# Side-chain replacements in a nanobody directed at an S1 motif domain

The target is the S1 motif domain of polyribonucleotide nucleotidyltransferase from Bifidobacterium longum.

Target sequence: GETYNGKVVKTTSFGAFVNLTPGTDGLLHISQIRNLANGERIDAVEDVLKEGDTVEVIVQGVDDRGKISLAIP

Starting nanobody, numbered sequentially along the chain: QVQLVESGGGLVQAGGSLRLSCAASGYTLSNYVVGWFRQAPGKEREGVAAMNWEGDDALYADSVKGRFTISRDKGKNTVYLQMDSLKPEDTATYYCAAVSIFATSPREIHWGQGTQVTVSS

None of these binders has been made or assayed, and all structures and binding effects are predictions.

(1) The first design replaces Ala103 in the binder's CDR3 loop (Ala103→Met), and the modelled interaction becomes much weaker. In the parent, here the starting nanobody, the alanine rests against target Phe17, whereas with methionine no reliable binding geometry emerges. A space suited to a methyl group probably cannot take the longer side chain, and alanine is retained.

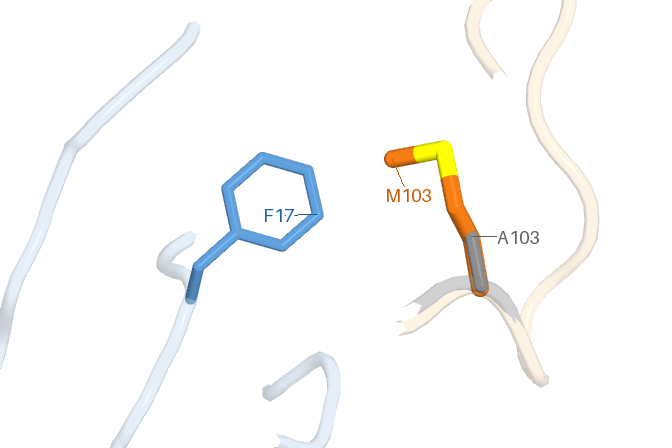
Ala103→Met beside target Phe17, with the old side chain in gray, the new one in orange and the target in blue. Throughout, dashed lines are the polar contacts of just the one model drawn; the text goes by what most predictions agree on, which may be fewer bonds.

(2) Leu59→Phe, in CDR2, leaves the modelled interaction about as strong as before. Leucine lies against target Ile30 and Ile42; the phenyl ring keeps Ile30 but exchanges Ile42 for Ser31 and Arg34. The new contacts appear merely to compensate for the lost one, and the parent stands.

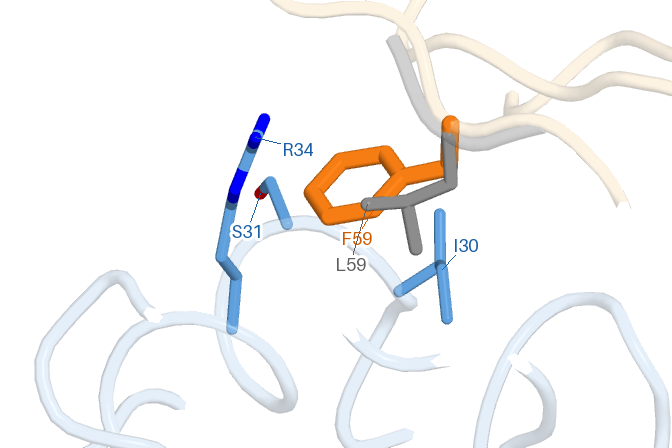
Leu59→Phe with target Ile30, Ser31 and Arg34, the old binder superimposed on the new pose.

(3) With Ala97→Tyr in CDR3, the modelled interaction weakens sharply. Ala97 is one of several nonpolar binder residues gathered around target Phe14, and the tyrosine variant cannot be placed with confidence. Its bulky ring may occupy the room that Phe14 needs. The replacement is discarded.

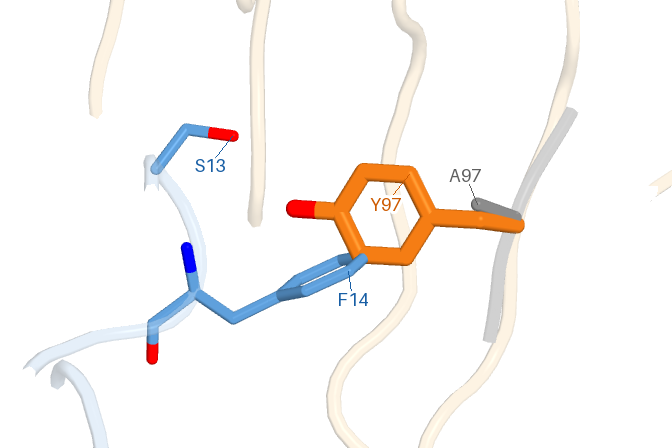
Ala97→Tyr near target Ser13 and Phe14, the variant overlaid on the parent's pose.

(4) Val99→Ser, also in CDR3, gives a weaker modelled interaction. Valine touches target Phe14, while the serine design has no dependable pose. A small hydroxyl-bearing side chain is plausibly a poorer partner for an aromatic ring than branched hydrocarbon, and the parent is kept.

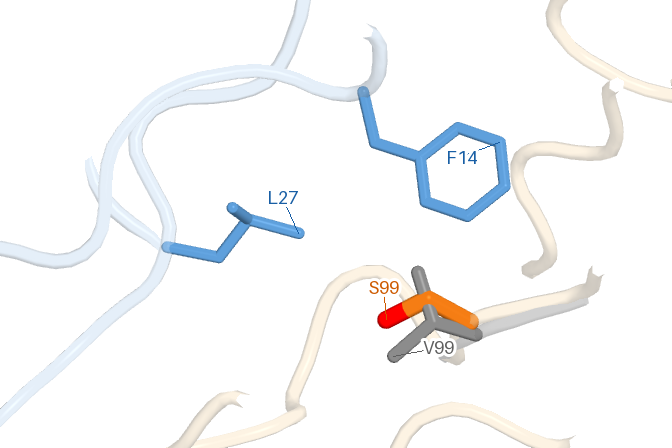
Val99→Ser with target Phe14 and Leu27.

(5) This design combines Gly35→Asp in CDR1 with Phe102→Val in CDR3, and its modelled interaction is far weaker. In the parent, Gly35 only grazes target Phe14, while Phe102 spreads across target Gly61 to Asp63 and Lys67 to Ser69. The variant's placement is uncertain. A charge beside Phe14 and the loss of a broad aromatic surface could each be costly, but their effects cannot be separated, and neither is adopted.

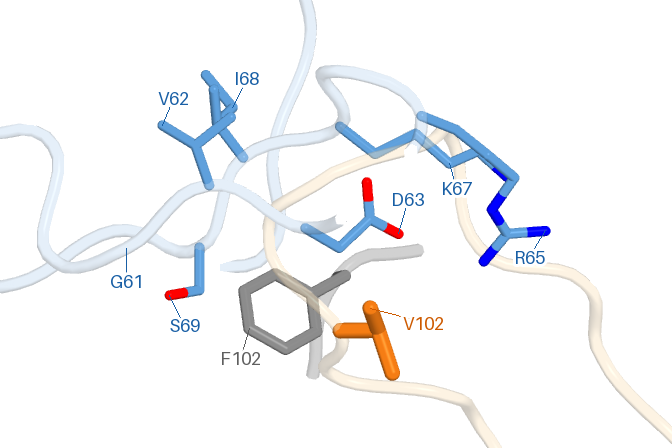
Phe102→Val, overlaid on the parent's pose, with target Gly61 to Asp63, Arg65 and Lys67 to Ser69.

(6) Val34→Trp in CDR1 makes no appreciable difference to the modelled interaction. Both residues have only marginal contact with target Phe14, which suggests that this side chain points away from it. The backbone of binder Ala58 gains a hydrogen bond to target Arg34 without evident benefit, and valine stays.

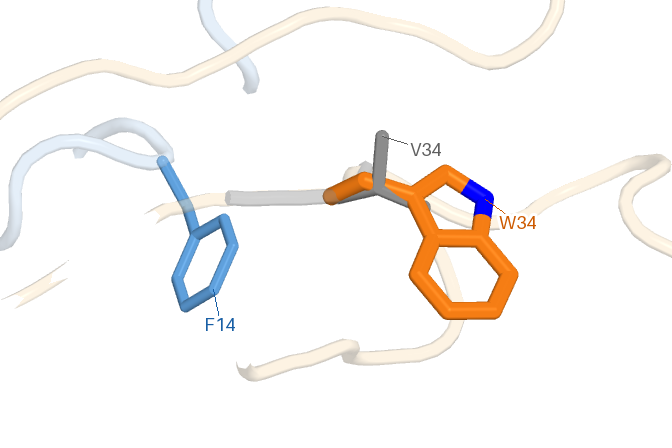
Val34→Trp and target Phe14.

(7) The modelled interaction holds steady with Phe102→Tyr in CDR3. Tyrosine covers the same target strand segments as phenylalanine, Gly61 to Asp63 and Lys67 to Ser69. The shared ring seems to do the work, with the hydroxyl finding no hydrogen-bonding partner on the target. The parent keeps phenylalanine.

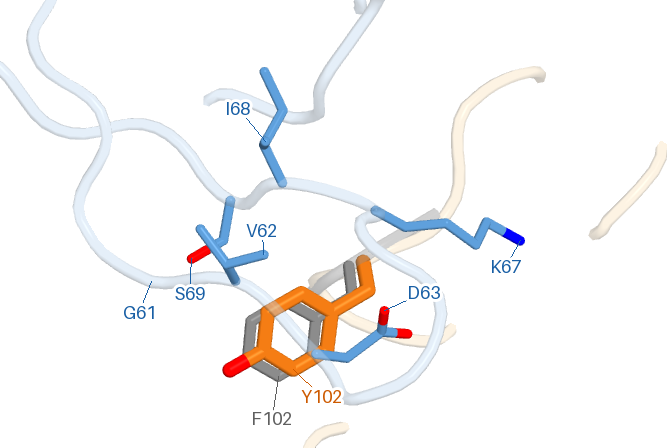
Phe102→Tyr against target Gly61 to Asp63 and Lys67 to Ser69.

(8) Pairing Val33→Phe in CDR1 with Leu59→Lys in CDR2 weakens the modelled interaction. Val33 had met target Phe14, and Leu59 target Ile30 and Ile42; the variant's pose is too uncertain to assign contacts. Crowding at Phe14 or a charged group on the isoleucine patch could be responsible, separately or together. Both replacements are dropped.

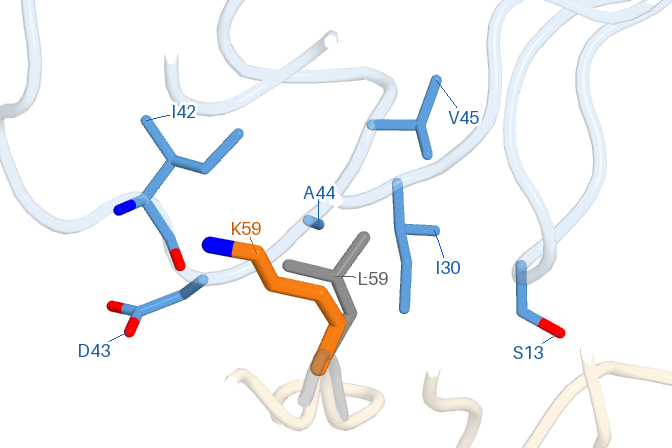
Leu59→Lys, overlaid on the parent's pose, among target residues including Ile30, Ile42 and Asp43.

(9) Thr104→Ser in CDR3 strengthens the modelled interaction. Serine keeps the hydroxyl, sheds a methyl group and lies against target Asp25 just as threonine does. Elsewhere, binder Lys65 comes close to target Arg41, a pairing of like charges that should not help. The contacts therefore leave the gain unexplained. This design becomes the parent.

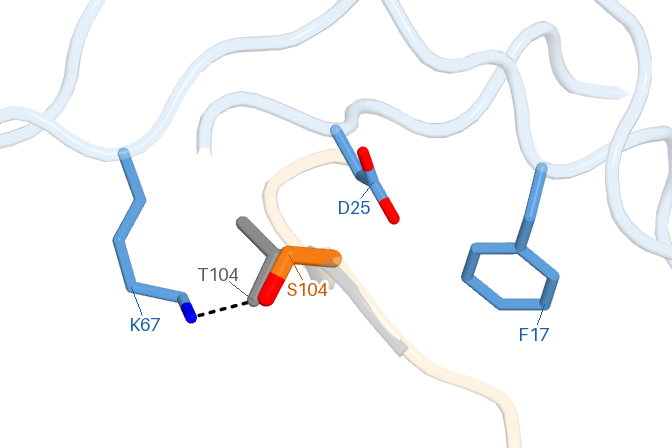
Thr104→Ser with target Phe17, Asp25 and Lys67.

(10) When Leu59→Tyr in CDR2 and Pro106→Val in CDR3 are added to the new parent, the modelled interaction gets much weaker. Leu59 had covered target Ile30 and Ile42, and Pro106 target Lys10 and Phe17, but no convincing complex now forms in the model. Losing proline may loosen the loop, or tyrosine may fit the aliphatic patch poorly; either could account for the result. The pair is rejected.

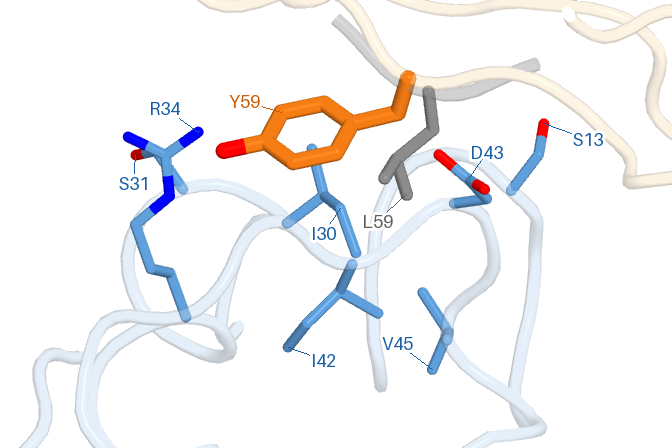
Leu59→Tyr among target residues including Ile30, Ser31, Arg34 and Ile42.

(11) Ala103→Met, now made alongside Ser104, greatly weakens the modelled interaction. In this parent, the alanine touches target Phe17 and shares a main-chain hydrogen bond with target Leu27. Methionine again leaves the pose unresolved. Such a close approach of the two backbones probably allows little room for a side chain, and alanine remains.

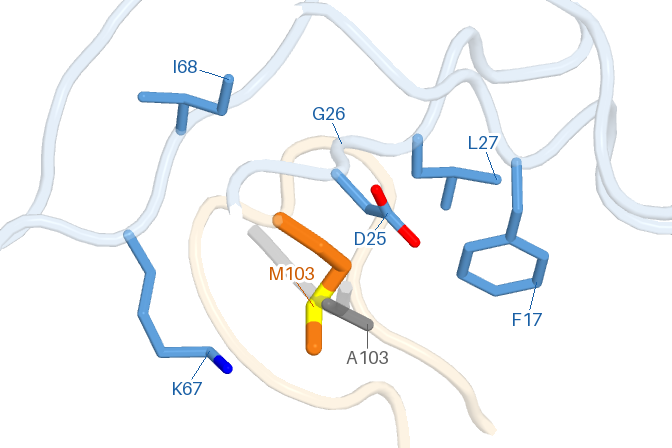
Ala103→Met, overlaid on the parent's pose, near target residues including Phe17, Asp25 and Leu27.

(12) Two CDR2 replacements, Asn52→Leu and Gly55→Ser, together leave the modelled interaction essentially unchanged. Asn52 forms hydrogen bonds to target His29 and the backbone of target Ser31, whereas leucine simply rests against His29. Binder position 55 has no persistent contact in either form. Nonpolar packing may offset the lost hydrogen bonds, but the design does not displace the parent.

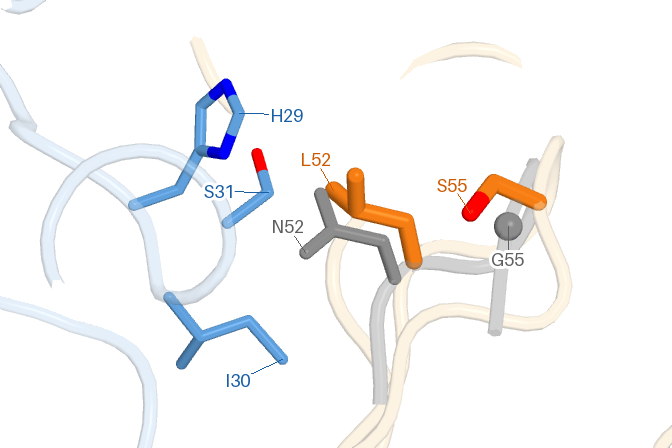
Asn52→Leu and Gly55→Ser with target His29, Ile30 and Ser31.

(13) Val99→Leu in CDR3 yields a stronger modelled interaction. Valine reaches only target Phe14, while the longer leucine also meets target Phe17 and Leu27. Binder Asp57 gains packing against target Arg34, although binder Ala103 and Pro106 lose theirs against target Phe17 and Lys10, respectively. Taken with the serine in design 4, this suggests a hydrophobic hollow that rewards fuller occupation. Leu99 is carried forward with Ser104.

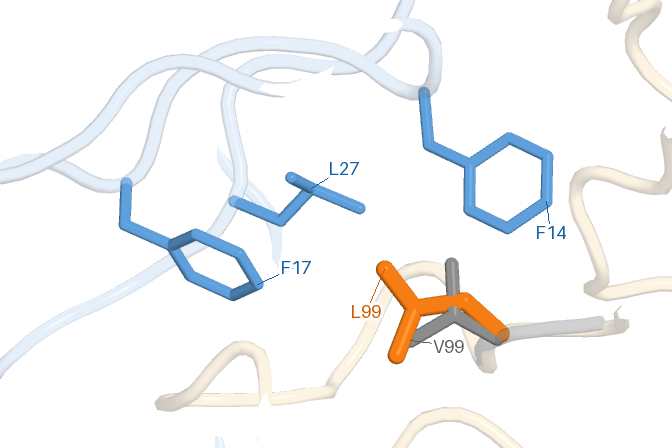
Val99→Leu with target Phe14, Phe17 and Leu27.

(14) With Asn52→Leu in CDR2 and Ile109→Phe in CDR3, the modelled interaction gets stronger. Leu52 again trades hydrogen bonds for packing against target His29, and Phe109 keeps target Phe14 while extending to Thr12. The contacts of Ala103 and Pro106 lost in design 13 return, and binder Asp62 now touches target Asp43. The neutral result of design 12 hints that the new ring matters, but that design had a different parent and partner replacement, so neither change is isolated. Both enter the parent.

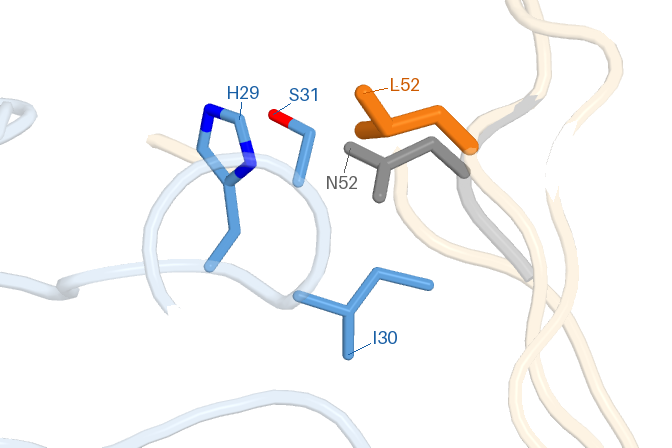
Asn52→Leu beside target His29, Ile30 and Ser31.

(15) Asp56→Gly in CDR2 has little effect on the modelled interaction. Neither residue engages the target consistently, so removing the carboxylate presumably costs the interface nothing and offers it nothing. Aspartate is retained.

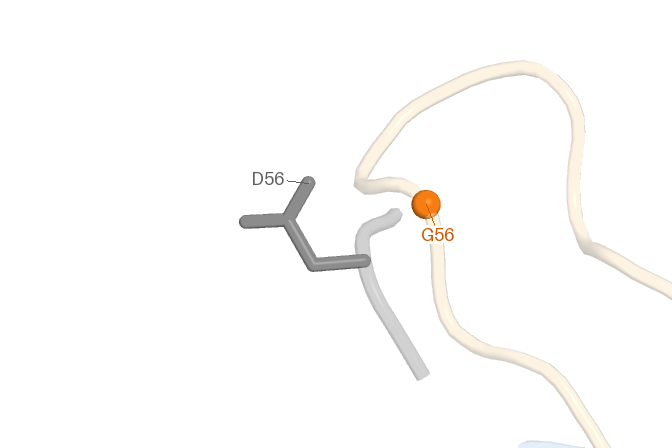
Asp56→Gly, with no target residue near enough to be drawn.

(16) At the neighbouring CDR2 position, Gly55→Thr leaves the modelled interaction at about the parent's level. Threonine, like glycine, makes no lasting contact with the target. The main-chain hydrogen bond between binder Ala103 and target Leu27 disappears with no clear penalty. The replacement is not taken up.

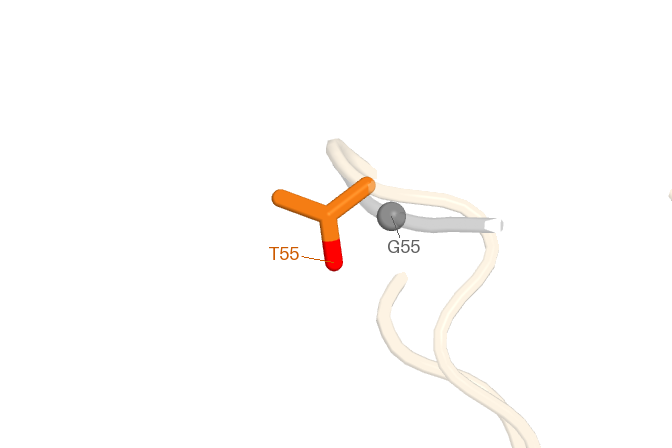
Gly55→Thr, with no target residue within drawing range.

(17) Ser104→Leu in CDR3 makes the modelled interaction weaker. In the current parent, serine lies against target Asp25 and forms a hydrogen bond with target Lys67. Leucine only leans on Lys67, and the backbone bond from binder Ala103 to target Leu27 is lost. Since design 16 tolerates that loss, the likelier cause is a bulky nonpolar group at a charged site where serine also outperforms threonine. Serine stays.

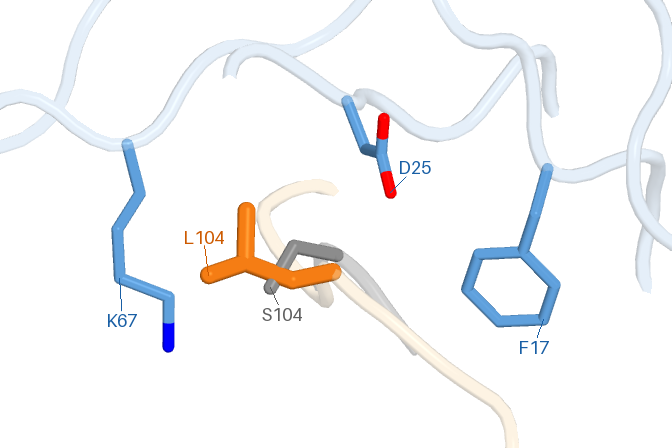
Ser104→Leu with target Phe17, Asp25 and Lys67.

(18) The charge reversal Arg107→Glu in CDR3 produces no notable shift in the modelled interaction. Neither side chain holds a stable contact with the target, which probably explains the indifference to charge. Binder Asp62 no longer touches target Asp43, apparently at little cost, and the parent is unchanged.

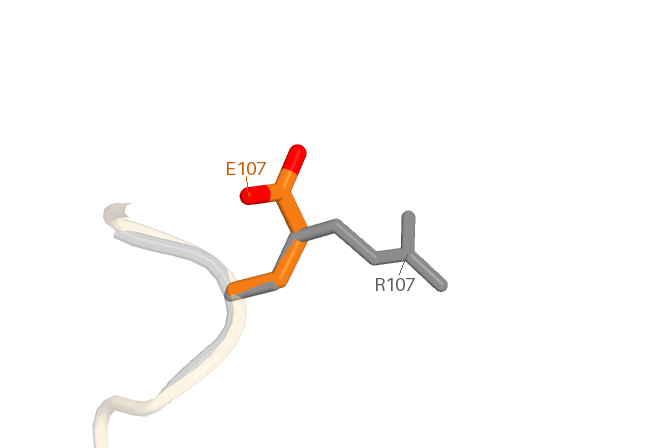
Arg107→Glu, with no target residue close enough to show.

The best design overall is design 14, which carries Asn52→Leu, Val99→Leu, Thr104→Ser and Ile109→Phe. Its modelled interaction is much stronger than that of the starting nanobody, although the interface is predicted with only moderate confidence.

Final sequence: QVQLVESGGGLVQAGGSLRLSCAASGYTLSNYVVGWFRQAPGKEREGVAAMLWEGDDALYADSVKGRFTISRDKGKNTVYLQMDSLKPEDTATYYCAALSIFASSPREFHWGQGTQVTVSS

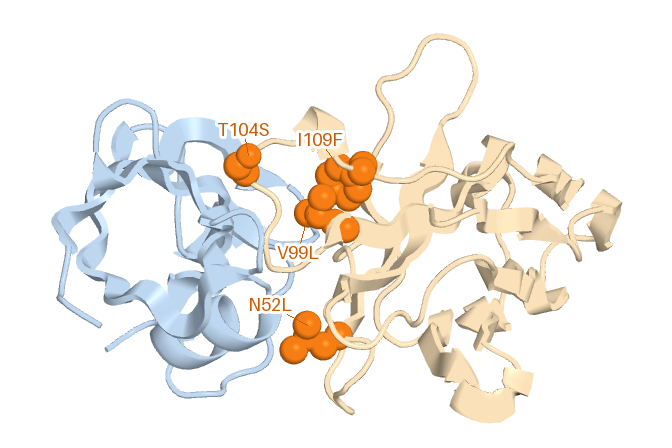
The whole final complex, with the target in pale blue, the binder in pale orange and the side chains that differ from the start as orange spheres.

The predictions favor a closely fitted hydrophobic pocket around target Phe14, built from binder Val33, Phe37, Ala50, Ala97, Leu99 and Phe109. Added bulk appears useful only where there is space for it. Leucine at position 99 reaches on to target Phe17 and Leu27, whereas positions 97 and 103 do far better with alanine than with the large residues tried. Phe109 is favored in combination with Leu52, which lies against target His29.

Around this core, the predictions favor an aromatic ring, phenylalanine or tyrosine, at binder position 102 across the target's strands, and leucine or phenylalanine at position 59 against target Ile30. Position 104 suits a small hydroxyl side chain beside target Asp25 and Lys67. Binder Asp57, Lys65 and Glu108 form salt bridges with target Arg34, Asp43 and Lys67, respectively, though no replacement tests their importance.

The changes tried at binder positions 34, 55, 56 and 107 offer no predicted gain. The clearest things to avoid are large side chains at 97 and 103, a small polar one at 99 and a bulky nonpolar one at 104. Asp35 with Val102, Phe33 with Lys59, and Tyr59 with Val106 are also disfavored in the binder, but the evidence applies to each only as a pair.